# Designing a minibinder against antitoxin RelF

Target, antitoxin RelF from Mycobacterium tuberculosis: MRILPISTIKGKLNEFVDAVSSTQDQITITKNGAPAAVLVGADEWESLQETLYWLAQPGIRESIAEADADIASGRTYGEDEIRAEFGVPRRPH

Starting binder, 85 residues: MNKNKDLARLARIIEKKIKMTLKDAIESLSKKKYSPEELKALKKKLKIRLKVLIGLSNYSKENKEAATKWLSELADDIFEMAKNQ

Predicted starting complex, target first:
């Protein structure tokens, strides 16, 4: 994570927006030496929100433990099975 | 090791959550016509959601990468079908 004063960001906002959009890095913007805002790419933000959503779901840890047992017992599903269920054939390469 | 044939396979409970996510996306696509830019954004959102769900699992790094790859291709194919509807 980079920490930059707002005076540095102000004249180069487009450049810093491009930087956070093209990487998964974040910029903490300071005002008067204090953290004031965070600039983060839109995809990274969406990933964080989705992660928080799933971590907040009741039973998520039990679901992970069940997954371990399923793998050990061979109760697993592959790409062909999922594609068949939704009627989505593979496209030609 | 002896399960390499099952590499990139989904445990039943994770597969259930993946299917819920896919069903929601497909239903959204069938309810409304979207612009090309909206379809691009929706496809990216679906791919992020699938990758996050795989990332929460205890799958090996190799299995996560493989599952993410075929789920991403599946998302591409779903959205291509929607464009042709």
């Amino acid at each position: 994570m980079r920490i930059l004063p707002i005076s540095t960001i102000k004249g180069k906002l487009n450049e810093f927006v491009d930087a956070v959009s093209s990487t998964q890095d974040q910029i903490t913007i300071t005002k008067n030496g204090a953290p004031a805002a965070v600039l983060v790419g839109a995809d990274e933000w969406e990933s964080l929100q989705e992660t928080l959503y799933w971590l907040a779901q009741p039973g998520i840890r039990e679901s992970i433990a069940e997954a371990d047992a399923d793998i050990a017992s061979g109760r697993t599903y592959g790409e062909d099975e999922i594609r068949a269920e939704f009627g989505v054939p593979r496209r030609p390469h | 090791m002896n399960k390499n044939k099952d590499l990139a396979r989904l445990a039943r409970i994770i597969e259930k959550k993946i299917k819920m996510t896919l069903k929601d996306a497909i239903e959204s696509l069938s309810k409304k016509k979207y612009s090309p830019e909206e379809l691009k954004a929706l496809k990216k959102k679906l791919k992020i959601r699938l990758k996050v769900l795989i990332g929460l699992s205890n799958y090996s790094k190799e299995n996560k990468e493989a599952a993410t790859k075929w789920l991403s291709e599946l998302a591409d194919d779903i959205f291509e079908m929607a464009k042709n509807q």

The site on the target begins with an acidic helix carrying Asp43, Glu46 and Glu50, followed by Tyr53 and Trp54. It continues through a middle helix (Ile60 to Ile71) and a loop (Arg75 to Gly78) into a partly helical tail.

All structures and effects here come from computation, not experiment. Each mutant is made from the running best and compared with it, and only improvements are carried forward.

## Middle helix, loop and tail

Q: Is the I13Y mutant predicted to bind more tightly than the starting design?

A: No, predicted binding is essentially unchanged. Ile13, in binder helix 1, lies against target Ser63, Glu66 and Ala67, and its backbone hydrogen-bonds to Asp70. Tyrosine keeps Ser63 and reaches Ile60 but gives up the rest, apparently an even trade.

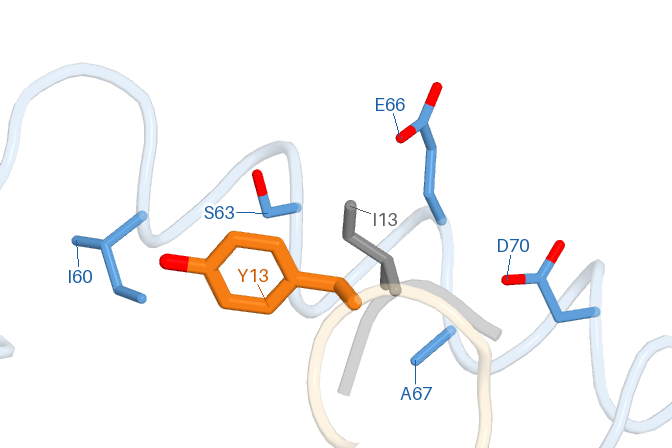
I13Y beside target Ile60, Ser63, Glu66, Ala67 and Asp70, with the old side chain gray, the new one orange and target residues blue. Dashes in these pictures mark polar contacts in a single prediction; only those that persist from model to model count as bonds in the text.

Q: Does the pair R9I and W70R hurt or help predicted binding?

A: It hurts greatly. Arg9, in a binder loop, hydrogen-bonds to target Thr76, runs along Tyr77 and Gly78, and forms a salt bridge with Glu81. Trp70, in binder helix 3, covers target Gly78, Glu79 and Ile82. Isoleucine cannot make arginine's polar bonds, and arginine lacks tryptophan's broad ring. The mutant cannot be placed reliably, and the two effects cannot be separated here.

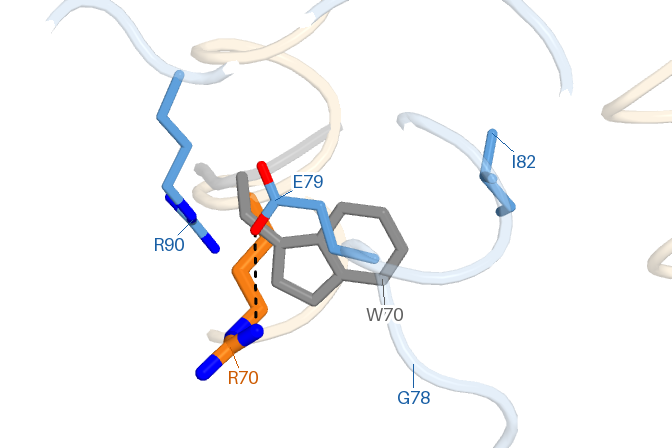
W70R with target Gly78, Glu79, Ile82 and Arg90.

## The two ends of the site

Q: Is the R49Y version expected to be a better binder than the running best?

A: No, it is predicted to be poorer. Arg49, in binder helix 2, forms a salt bridge with target Glu50. Tyrosine still touches Glu50 and hydrogen-bonds to it, which suggests that a neutral bond is no substitute for positive charge here.

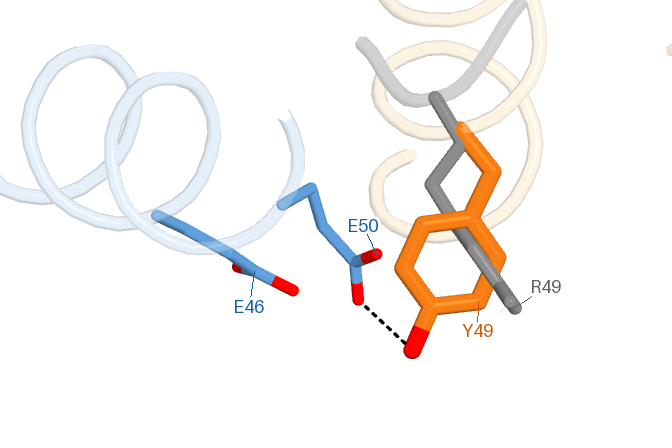
R49Y with target Glu46 and Glu50.

Q: Does L74W tighten binding in the model?

A: No, predicted binding is far weaker. Leu74, in binder helix 3, nestles against target Arg83 and Val88. Tryptophan may be too bulky for that space, though the mutant yields no dependable structure in which to check.

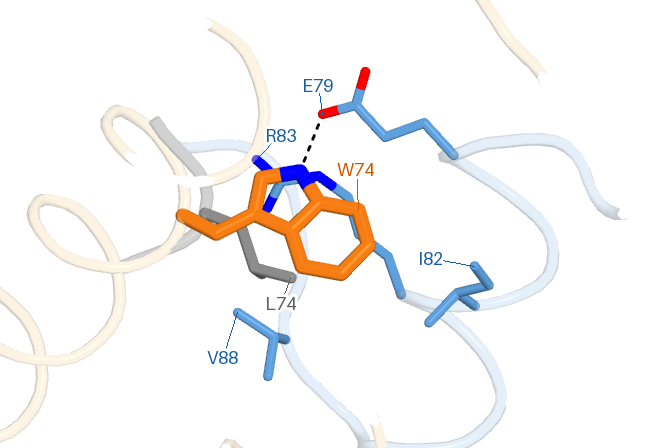
L74W with target Glu79, Ile82, Arg83 and Val88.

Q: Say whether I48H hurts or helps computed binding.

A: Neither. Ile48, in binder helix 2, rests against target Asp43, Glu46 and Ser47. Histidine stays beside both acids and hydrogen-bonds to Ser47. Being mostly uncharged at neutral pH, it probably offers those acids little extra attraction.

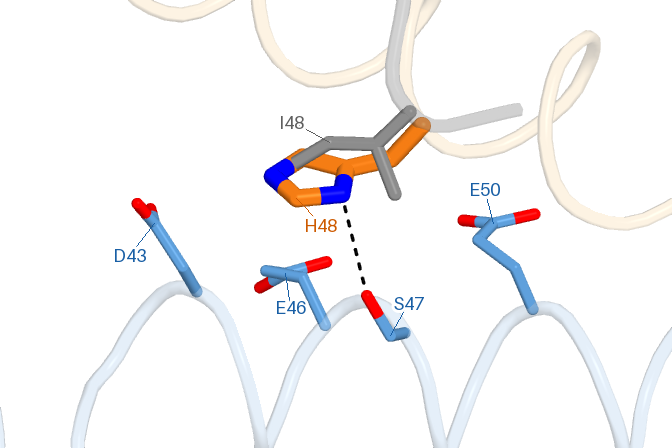
I48H with target Asp43, Glu46, Ser47 and Glu50.

Q: Would M81K make a better binder than the running best?

A: No, the two are predicted to be on par. Met81, in binder helix 3, touches target Val88. Lysine preserves that contact and adds a hydrogen bond to the backbone of target Gly87. Meanwhile binder Asp77 and Glu80 lose touch with target Arg91, perhaps cancelling any gain.

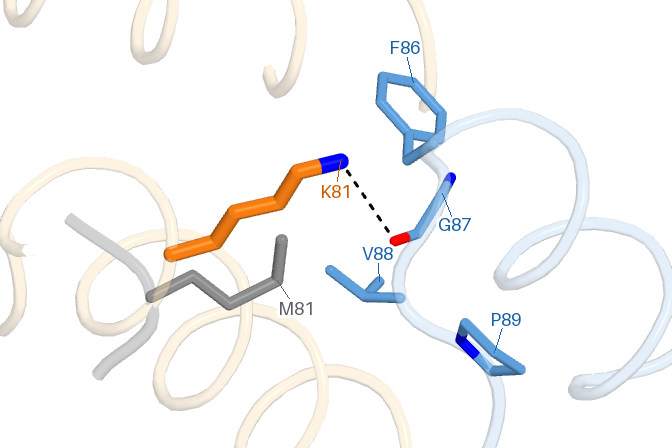
M81K with target Phe86, Gly87, Val88 and Pro89.

## The target's Trp54 and loop

Q: Is the T21W mutant expected to bind more tightly?

A: No, modelled binding is about the same. Thr21, in binder helix 1, only grazes target Trp54. Tryptophan makes fuller contact, but binder Leu53 loses its own contact with Trp54, so one hydrophobic partner may simply replace another.

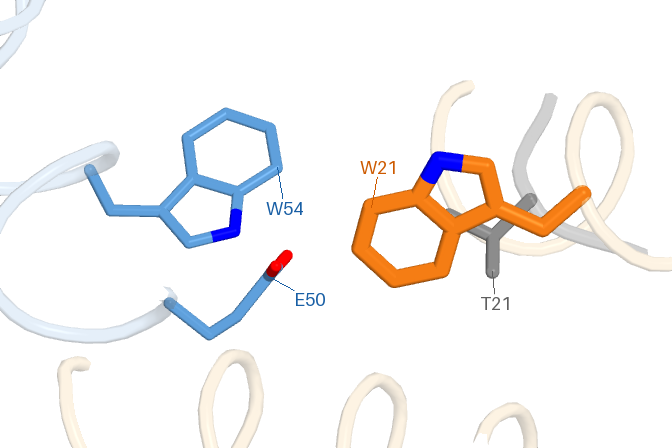
T21W with target Glu50 and Trp54.

Q: Does R9Y hurt or help predicted binding?

A: It hurts. The mutation removes the binder arginine that bonds to target Thr76 and Glu81, this time with binder Trp70 intact. The mutant's placement is uncertain, so its contacts cannot be read. Tyrosine probably cannot replace arginine's combination of charge and hydrogen-bond donors.

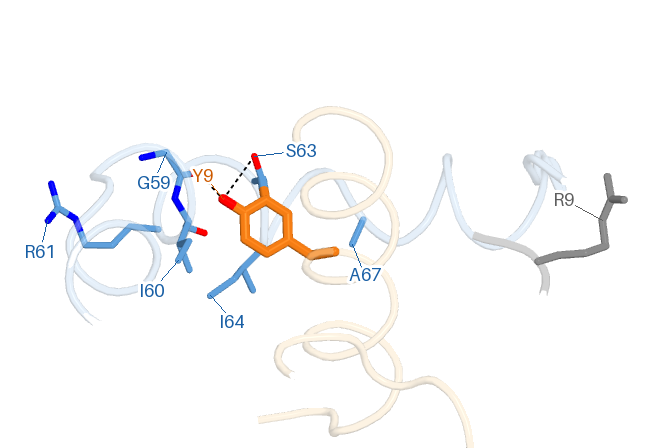
R9Y, with the old binder laid onto the new pose, and target Gly59, Ile60, Arg61, Ser63, Ile64 and Ala67.

## Along the target's helices

Q: Is the I48K version a better binder in the model?

A: Yes, it is predicted to be better, and it becomes the running best. Where isoleucine puts a nonpolar side chain among acids, lysine forms a salt bridge with target Asp43, hydrogen-bonds to Ser47 and reaches Glu50. Histidine also bonds to Ser47, without benefit, so the positive charge is the likelier cause.

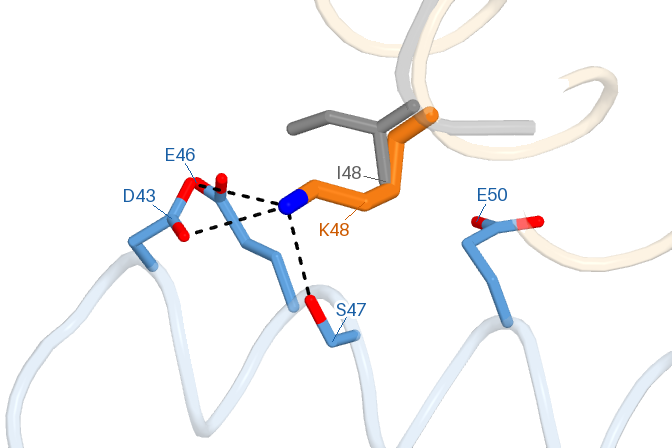
I48K with target Asp43, Glu46, Ser47 and Glu50.

Q: With Lys48 in place, does the V52A mutant bind more tightly than the running best?

A: Yes, predicted binding is tighter, and V52A is carried forward. Val52, in binder helix 2, meets target Glu50, Thr51 and Trp54. Alanine touches only Glu50, while binder Leu56 gains contact with target Leu55. The smaller side chain may let the two helices settle together more comfortably.

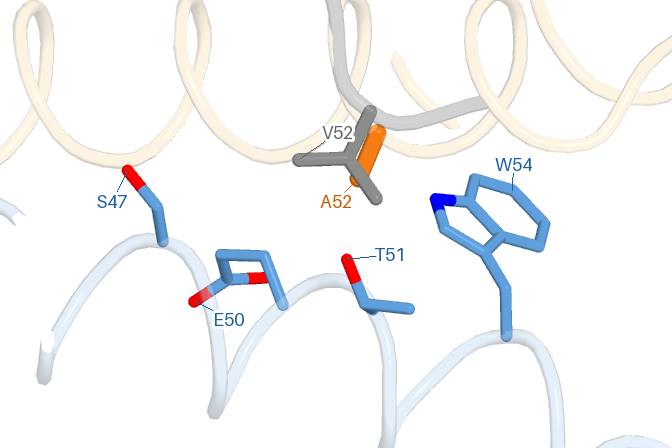
V52A with target Ser47, Glu50, Thr51 and Trp54.

Q: Say whether I13Y hurts or helps a binder that now carries Lys48 and Ala52.

A: It hurts predicted binding. Tyrosine retains target Ser63 and the backbone bond to Asp70 but loses Glu66 and Ala67. Next door, binder Arg12 loses salt bridges to target Glu66 and Asp70. The same mutation is neutral in the starting design, so the ring's cost seems to depend on the surrounding contacts.

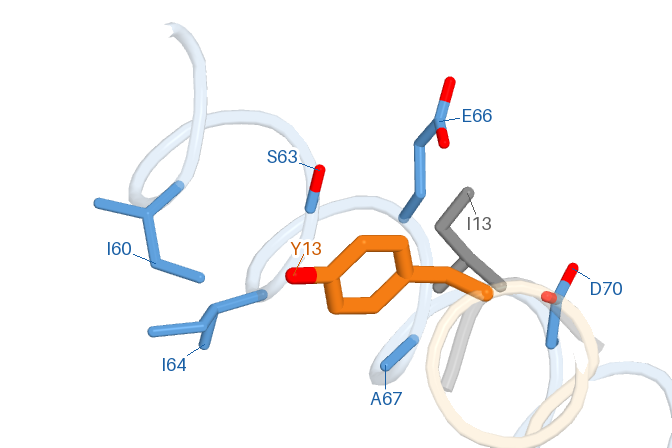
I13Y with target Ile60, Ser63, Ile64, Glu66, Ala67 and Asp70.

Q: Is T21Y expected to give a better binder?

A: No, it is computed to be on par with the running best. Unlike threonine, tyrosine lies against both target Tyr53 and Trp54, and it hydrogen-bonds to Tyr53. Binder Arg12 again loses its salt bridges, which may offset this. Both aromatic residues tried here add local contact without a net gain.

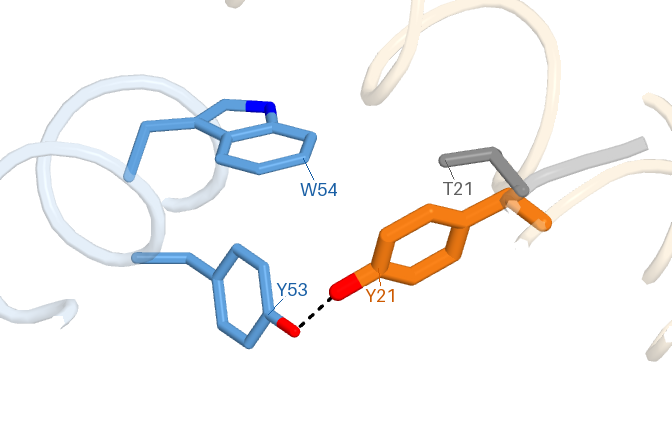
T21Y with target Tyr53 and Trp54.

Q: Does the K48R mutant bind more tightly in the model?

A: No, predicted binding hardly changes. Arginine keeps lysine's salt bridge to target Asp43 and its contact with Glu46, while dropping the hydrogen bond to Ser47. This supports the inference that charge is what counts at binder position 48.

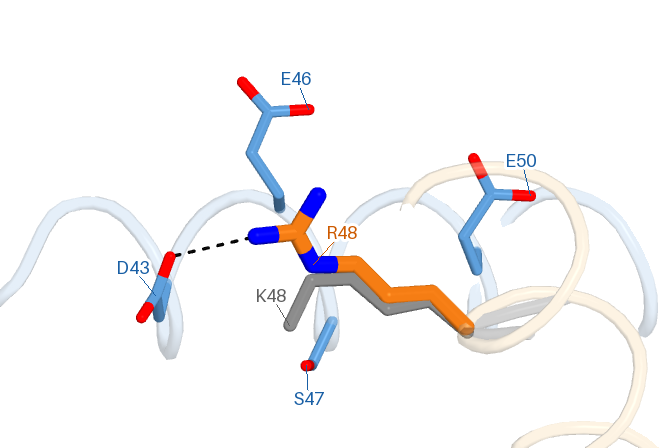
K48R with target Asp43, Glu46, Ser47 and Glu50.

Q: Does K45A hurt or help computed binding?

A: It hurts. Lys45, in binder helix 2, lies against target Glu50, whereas alanine makes no lasting contact with the target. Binder Lys44 also loses its salt bridge to target Glu46. The lysine probably contributes both reach and positive charge near the acidic helix.

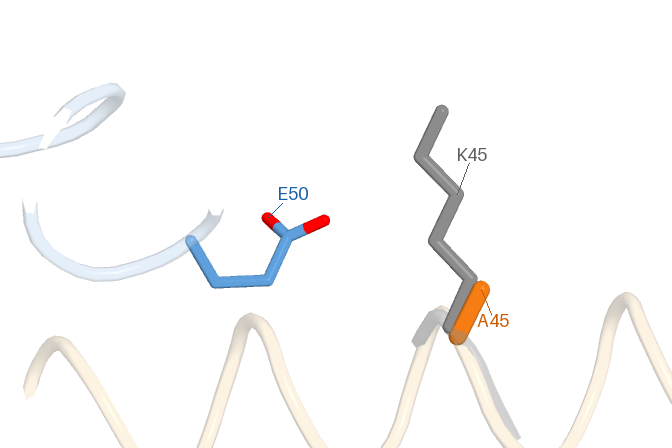
K45A with target Glu50.

Q: Is the version with both I13A and M81I a better binder than the running best?

A: Yes, it is predicted to be slightly better, and both mutations are kept. Binder Ala13 retains isoleucine's contacts with target Ser63, Glu66 and Ala67 and the backbone bond to Asp70. Binder Ile81 touches target Val88 as methionine does, and binder Lys17 gains contact with target Ser63. These near-identical contacts do not clearly explain the gain, and neither mutation can be credited alone.

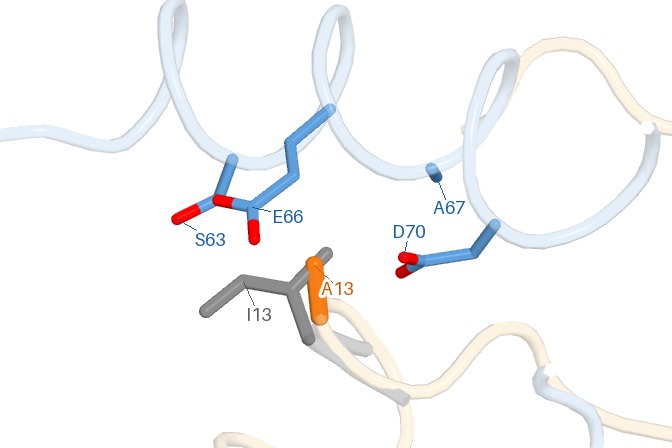
I13A with target Ser63, Glu66, Ala67 and Asp70.

## The whole interface

The overall best design carries I13A, I48K, V52A and M81I, and is predicted to bind far better than the start.

Its sequence: MNKNKDLARLARAIEKKIKMTLKDAIESLSKKKYSPEELKALKKKLKKRLKALIGLSNYSKENKEAATKWLSELADDIFEIAKNQ

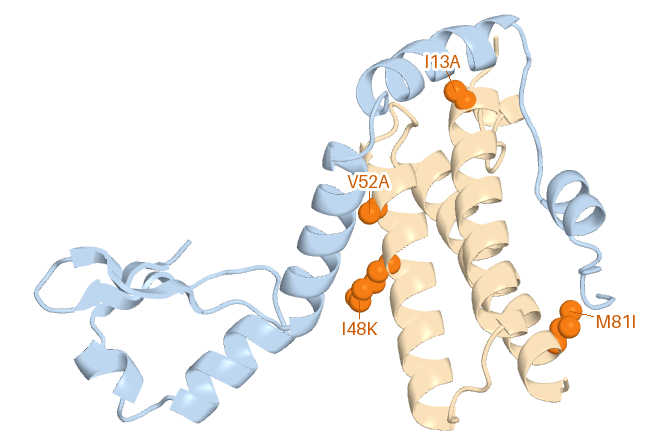
The final complex, with the target pale blue, the binder pale orange and the side chains that differ from the start as orange spheres.

Opposite the target's acidic helix, the predictions favor positive charge: lysine or arginine at binder position 48 for target Asp43, and binder Lys45 and Arg49 for target Glu50. Nearby, they prefer alanine to valine at binder position 52.

Along the target's loop and tail, they favor keeping binder Arg9 for its polar bonds and Leu74 as a moderately sized hydrophobic residue. Binder Trp70 also sits in this interface, though it is never changed alone. Alanine at binder position 13 and isoleucine at 81 are slightly favored as a pair.

The predictions argue against the neutral replacements tried at binder positions 9, 45 and 49, against tryptophan at 74, and against tyrosine at 13 once Lys48 and Ala52 are present. An aromatic ring at 21 or an extra hydrogen bond at 81 brings no expected benefit. Matching charge and size appears to matter more on this target than adding contacts.